Side-chain replacements in a minibinder against the bacterial mannitol repressor

A binder that covers a partly nonpolar surface must fit its hydrocarbon groups closely while compensating any polar groups that it cuts off from water. The site studied here, on the bacterial mannitol repressor, posed both problems, since helices bearing aromatic and small side chains lay beside loops with charged residues and accessible backbone. All structures and outcomes described below were predicted by computation, and none was tested at the bench.

The target sequence was: MKHRIPPLVESVEGGGVTWKRLDNIDYELLGYFLSCHLILEHYVDHFLQGYSDRPFSWGKAKLTFGQKLSLLSGEQFPEPWNPVPSLKHLNKLRNKFAHNISATLSMDDLLPLREFLRKVSKDEGGVPNGEREVLEAYTSLAGAFFAGAISRSARGAEAK

The starting design, a helical minibinder of 63 residues, was: MPASIRDWMELFVEVWKELQEYYNIQEIVDAWKEYRRTHMPPGEEHSMAGFREFADIYIALKQ

This is the structural model for those sequences.
Amino acid sequence: MKHRIPPLVESVEGGGVTWKRLDNIDYELLGYFLSCHLILEHYVDHFLQGYSDRPFSWGKAKLTFGQKLSLLSGEQFPEPWNPVPSLKHLNKLRNKFAHNISATLSMDDLLPLREFLRKVSKDEGGVPNGEREVLEAYTSLAGAFFAGAISRSARGAEAK
Amino acid sequence: MPASIRDWMELFVEVWKELQEYYNIQEIVDAWKEYRRTHMPPGEEHSMAGFREFADIYIALKQ
Repeated sequence: MKHRIPPLVESVEGGGVTWKRLDNIDYELLGYFLSCHLILEHYVDHFLQGYSDRPFSWGKAKLTFGQKLSLLSGEQFPEPWNPVPSLKHLNKLRNKFAHNISATLSMDDLLPLREFLRKVSKDEGGVPNGEREVLEAYTSLAGAFFAGAISRSARGAEAK
Repeated sequence: MPASIRDWMELFVEVWKELQEYYNIQEIVDAWKEYRRTHMPPGEEHSMAGFREFADIYIALKQ
């Protein structure tokens, strides 16, 4: 049995309400998308913590993910490994789904992530052809990129 | 960006370019996921040393 949510109000006319049930939501894909977003934000948080000469709690500063990404926008990442534009798009998608219950995640929605994957790929034929596969590839690669920097920063701090 | 972080990122890109000579993105993602599961202790899944070792093994498999 599928889990259901209450319907949307589609219209209010003539003293009546027309209701629209949302039966075509791919909860598994949306859940995976949100998980990828949360993991990447977590990595960005810790990456930014490695910049400070003095301990600074990015969480207590209450910066939005968009504000954190703006802090990174001035950085020069080694080409073609600049994930900031694609991360900004990921943030826009999360906000879209937070405000539009009927939104669905499509390959077109993922275009900036696919562009990042194309830019880092030697062979364009290797860029994944499914929403889950694009999310997995992007999160894995951007994740590894940031996670390594976090580990490097942590080891440098301990050695000193 | 601290210089040590930039140096690491540049090293990552160099290793990535070597790996891409032999594998496409999906192959790398699948292989790296399995390598982390089978070869890396908890807490080291994203270390550069682990990623470099993975890359060296998989490049050698194609030579």

Each variant was made from the best design so far, termed the template, and compared with it. Replacements were carried forward only when a variant became the new template.

The first variant combined M1R, E10T and W16S. Binder M1 had lain against target Y51, E75 and F77, with a backbone hydrogen bond to E75, and E10 had touched target P78. Binder W16 had contacted target W81, V120 and L141 and hydrogen-bonded to the V120 backbone. With these replacements, affinity was predicted to fall sharply. No reliable binding geometry emerged. Loss of the large indole ring was a plausible cause, although the three effects could not be separated.

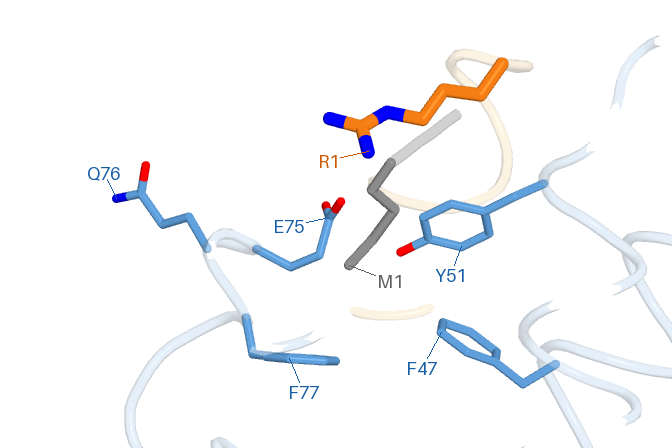
M1R laid onto the template's pose near target Y51, E75 and F77, with the old side chain in gray, the new one in orange and target residues in blue. Each close-up shows one of several predicted models, with close polar atoms joined by dashes; only those that persist from model to model count as bonds in the text.

F12V, V13Y and H46N were introduced together. In the binder's first helix, F12 had met target W81, A144 and F145, and V13 had met target P78 and W81. Binder H46, in a loop, had hydrogen-bonded to target Y43 and touched A147. In the model, the combination made the binder far less sticky toward the target. Its placement became uncertain, perhaps because shrinking one nonpolar side chain while enlarging its neighbour spoiled the fit around target W81.

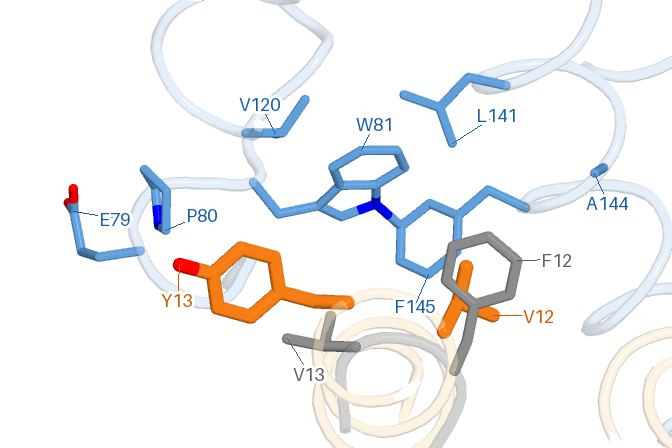
F12V and V13Y beside target W81, A144 and F145.

R6L and I25R altered one residue in each of the first two helices. Binder R6 had hydrogen-bonded to the backbone of target Q76, while I25 had rested on target L117 and S121. Binding was expected to be much weaker than the template's, and new contacts could not be assigned. Leucine cannot form a side-chain hydrogen bond, and arginine is costly to bury, so either replacement might have been responsible.

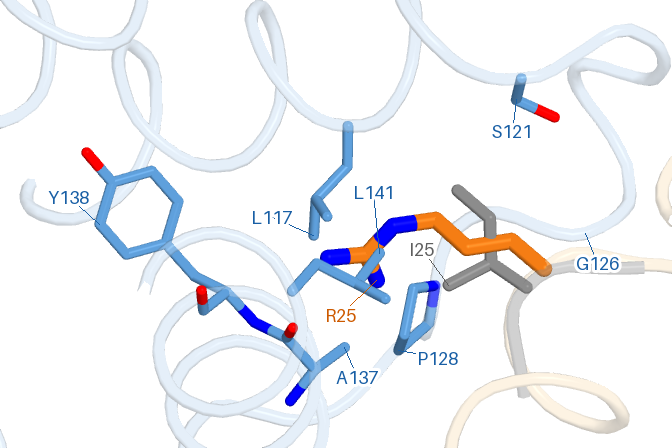
I25R laid onto the template's pose near target L117, S121 and L141.

V13M was paired with K33H. Binder V13 had touched target P78 and W81, and K33, in the second helix, had formed a salt bridge with target E136. Following these replacements, computed affinity decreased. The complex was poorly defined, but histidine, being shorter than lysine and mostly uncharged, would probably not sustain the salt bridge. The longer methionine may also have fitted less well.

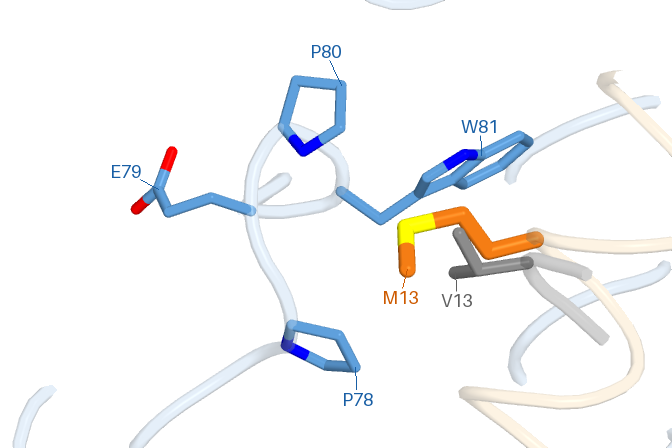
V13M near target P78 and W81.

M9S changed a single residue of the first helix, which had nestled among target F47, F77, P78 and F145. This replacement rendered the modelled binder much less adherent. No dependable pose remained. A flexible, nonpolar methionine can fill the space between aromatic rings, whereas serine probably left that space empty and put a hydroxyl in unsuitable surroundings.

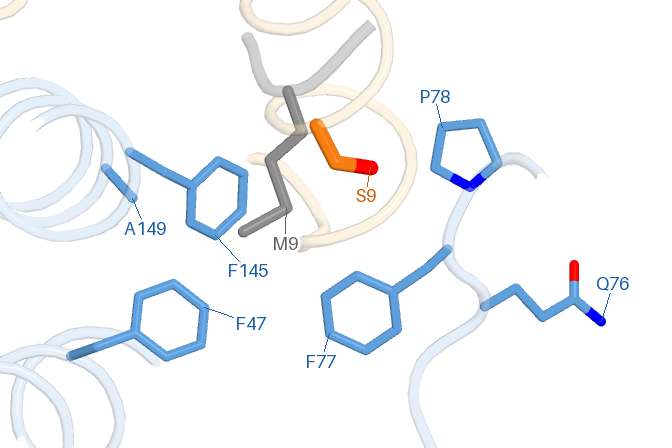
M9S among target F47, F77, P78 and F145.

Q20N shortened an amide side chain late in the first helix, where glutamine had touched target S121 and K122 and hydrogen-bonded to the K122 backbone. For this variant, predicted binding was on par with that of the template, which was retained. Asparagine no longer packed against K122 but kept the S121 contact and the hydrogen bond, suggesting that either amide could reach the target loop.

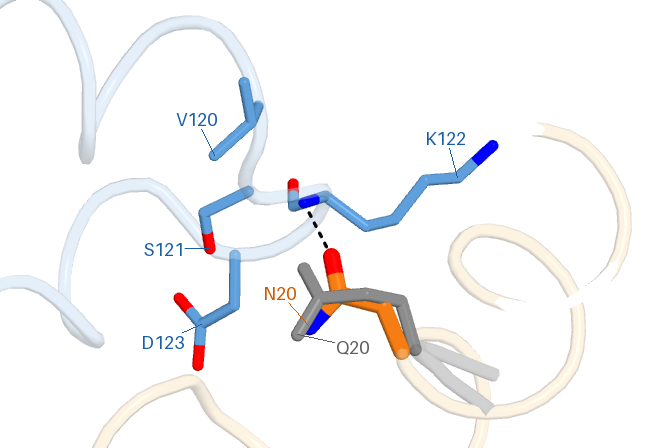
Q20N beside target S121 and K122.

Q20W put a large aromatic group at the same position, in place of the amide that had engaged target S121 and K122. With tryptophan there, affinity was expected to decline. The binder could not be placed with confidence. The rigid ring probably could not reproduce the backbone hydrogen bond that both amides had made.

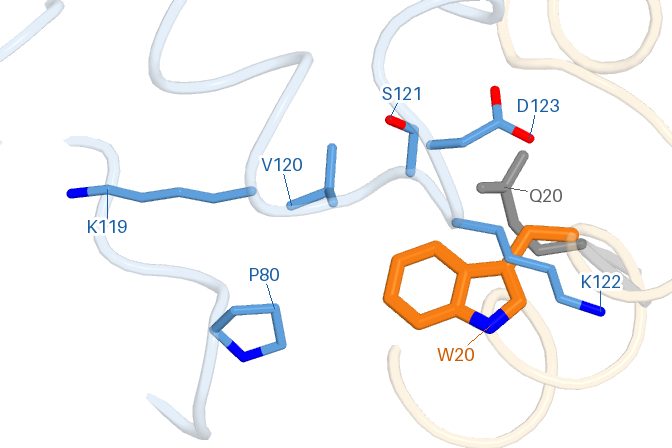
Q20W near target V120, S121 and K122.

K33T exchanged only the binder lysine that had paired with target E136. The replacement left the binder less sticky in the prediction. Although no trustworthy structure was obtained, the result agreed with that of the variant containing K33H and suggested that a long, positively charged side chain was useful opposite this glutamate.

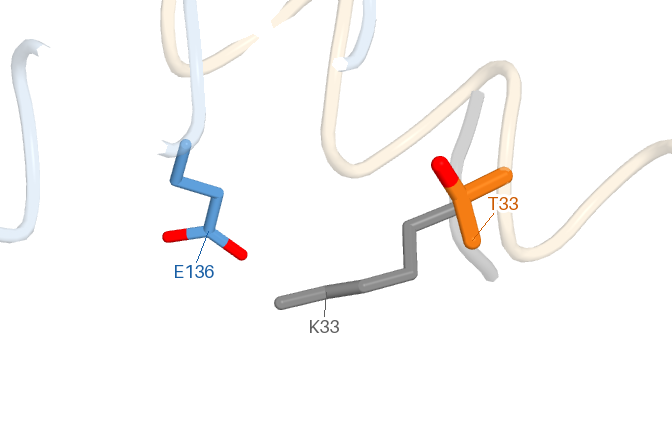
K33T opposite target E136.

Another variant carried I5L, E10K and Q26F. Binder I5 had contacted target F47, A149, R152 and S153, and E10 had touched target P78. Binder Q26, in the second helix, had only grazed target G126, P128, E133 and E136. Expected binding was far weaker than the template's. Without a credible pose, the altered branching, the charge reversal and the added ring all remained possible causes.

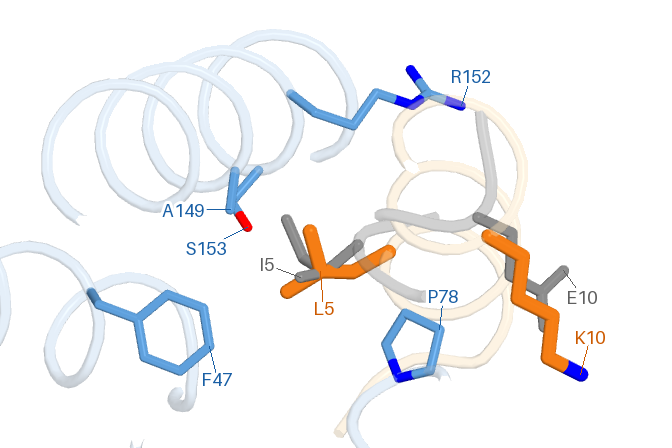
I5L and E10K with target F47, P78, A149, R152 and S153.

N24H affected the loop between the binder's first two helices, where asparagine had lain against target G126. On this replacement, affinity was predicted to drop. The bound arrangement was unresolved, and the original contact did not explain the loss, although asparagine often suits tight turns better than histidine does.

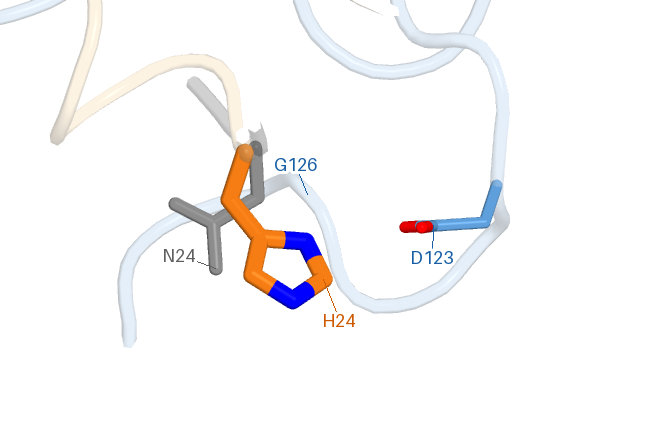
N24H near target D123 and G126.

W8N substituted a small amide for a first-helix tryptophan that had leaned on target F145, G148 and R152. In the model, this made the binder far stickier, and the variant became the template. Binder N8 touched target A149 and hydrogen-bonded to its backbone. Nearby, binder M9 gained contact with target A149, binder I5 exchanged target R152 and S153 for Y51, and binder M1 lost target F77. Glycine and alanine leave the backbone approachable, so a short polar group may have let the helix settle where the indole had held it away.

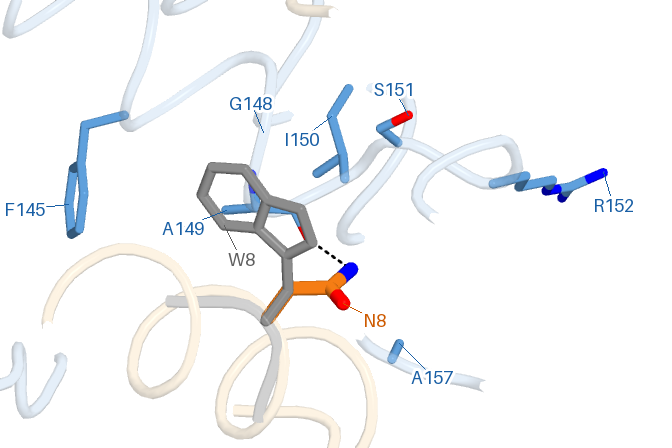
W8N beside target F145, G148, A149 and R152.

L11V changed a first-helix residue that had made no persistent contact with the target. Binding was expected to be about as strong as the template's, and the replacement was not kept. Valine likewise found no steady partner, consistent with a position that contributed little to the interface.

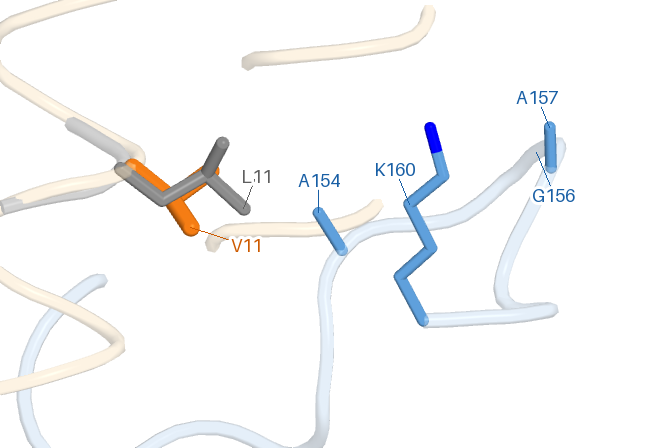
L11V with target A154, G156, A157 and K160.

Q20N was then combined with Q26S. Binder Q20 had touched target S121 and K122 and bonded to the K122 backbone, while Q26 had brushed target P128, E133 and E136. With both replacements, predicted affinity increased, and this variant became the template. Binder N20 kept only the hydrogen bond, S26 lightly touched target G126 and P128, and binder E21 gained packing against target K122. The earlier neutrality of Q20N hinted that the smaller residue at position 26 helped, but that comparison had used a different template, and the contacts offered no clear explanation.

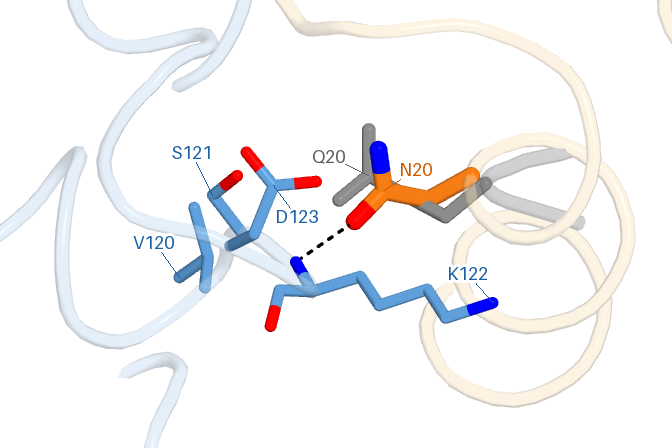
Q20N near target V120, S121, K122 and D123.

W16M, N20Q and H46L followed as a set. Binder W16 had contacted target W81, V120 and L141 and bonded to the V120 backbone, and N20 had bonded to the backbone of target K122. Binder H46 had touched target Y43 and A147, with a hydrogen bond to Y43. Together the replacements rendered the modelled binder more adherent, and all were carried forward.

Binder M16 touched only target W81, but the restored Q20 bonded to the backbones of both V120 and K122 and lay against S121 and K122. Binder L46 covered target A144, A147 and G148, a patch of small residues plausibly suited to leucine. In the binder's second helix, I25 moved from target L117 and S121 to L141, S26 bonded to the target G126 backbone, and K33 added packing against target E136. Binder E21 lost its packing on target K122. Glutamine may have taken over the tryptophan's hydrogen bond, though no single replacement could be credited.

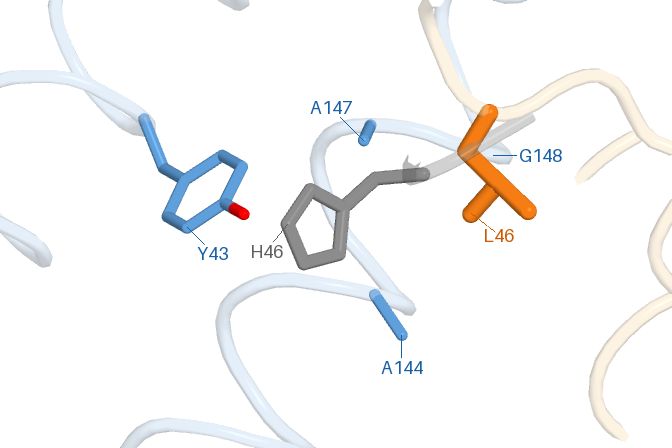
H46L beside target Y43, A144, A147 and G148.

I25D, S26Y and K33Y all lay in the second helix. Binder I25 had contacted target G126 and L141, S26 had bonded to the G126 backbone, and K33 had packed and paired with target E136. For this variant, computed binding was much weaker than the template's. No convincing complex formed in the model. A carboxylate beside leucine, a bulky ring against the target loop and a lost salt bridge could each have contributed.

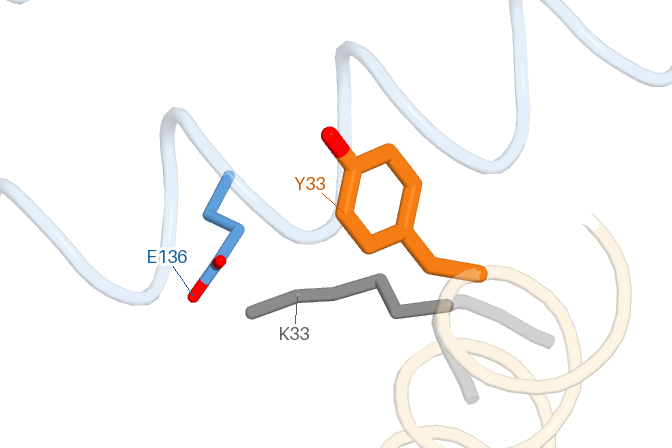
K33Y laid onto the template's pose opposite target E136.

M1L was combined with M48N. Binder M1 had touched target Y51, while M48, in the third helix, had rested on target G148 and made a backbone hydrogen bond to S151. Given these replacements, affinity was expected to decrease. Binder L1 kept target Y51 and added packing and a backbone hydrogen bond to E75, and N48 kept the methionine's contacts while also bonding to the G148 backbone. Elsewhere, however, binder N8 lost a hydrogen bond to that same glycine, binder I5 and K33 lost packing on target A149 and E136 respectively, and binder D30 approached the like-charged E136. The two asparagines may have competed for one backbone site, and the local gains apparently did not offset the wider losses.

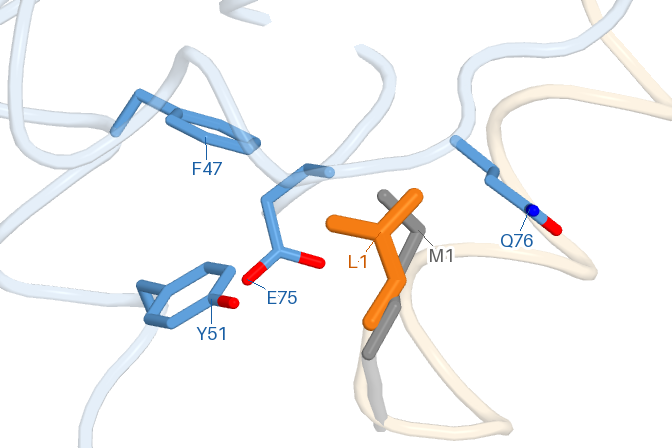
M1L near target Y51 and E75.

The best design overall was therefore the template obtained with W16M, N20Q and H46L. It differed from the start by W8N, W16M, Q26S and H46L, had a confidently modelled interface, and was predicted to bind far more strongly than the starting design.

Its sequence was: MPASIRDNMELFVEVMKELQEYYNISEIVDAWKEYRRTHMPPGEELSMAGFREFADIYIALKQ

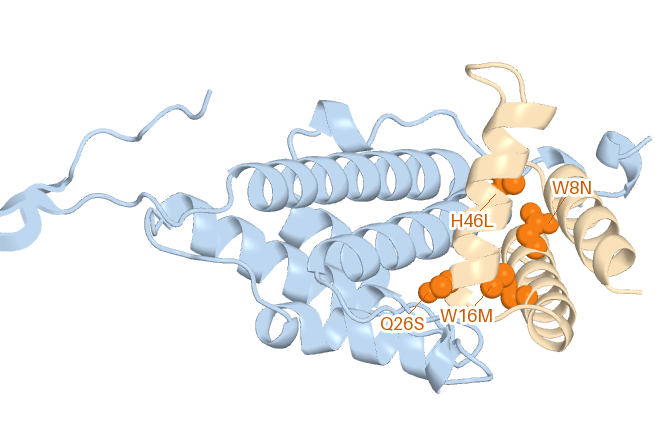
The whole final complex, with the target in pale blue, the binder in pale orange and the side chains that differ from the start as orange spheres.

Taken together, the predictions favored a nonpolar face on the binder's first helix, formed by I5, M9, F12, V13 and M16, against target F47, F77, P78, W81 and F145. The evidence was most direct for a sizeable hydrophobic side chain at position 9. Binder I25 and V29 extended this surface to target L141, while binder L46 and M48 covered the small residues around target G148.

Around that core, the predictions favored polar side chains able to reach the target backbone: asparagine rather than tryptophan at binder position 8, an amide at position 20 and, less certainly, serine at position 26. They also favored keeping binder N24 in the loop and K33 opposite target E136. They disfavored a small polar residue at position 9 and a bulky ring at position 20. On the weaker evidence of combined replacements, they also argued against charge at position 25, aromatic residues at position 26, and much smaller side chains at positions 12 and 16.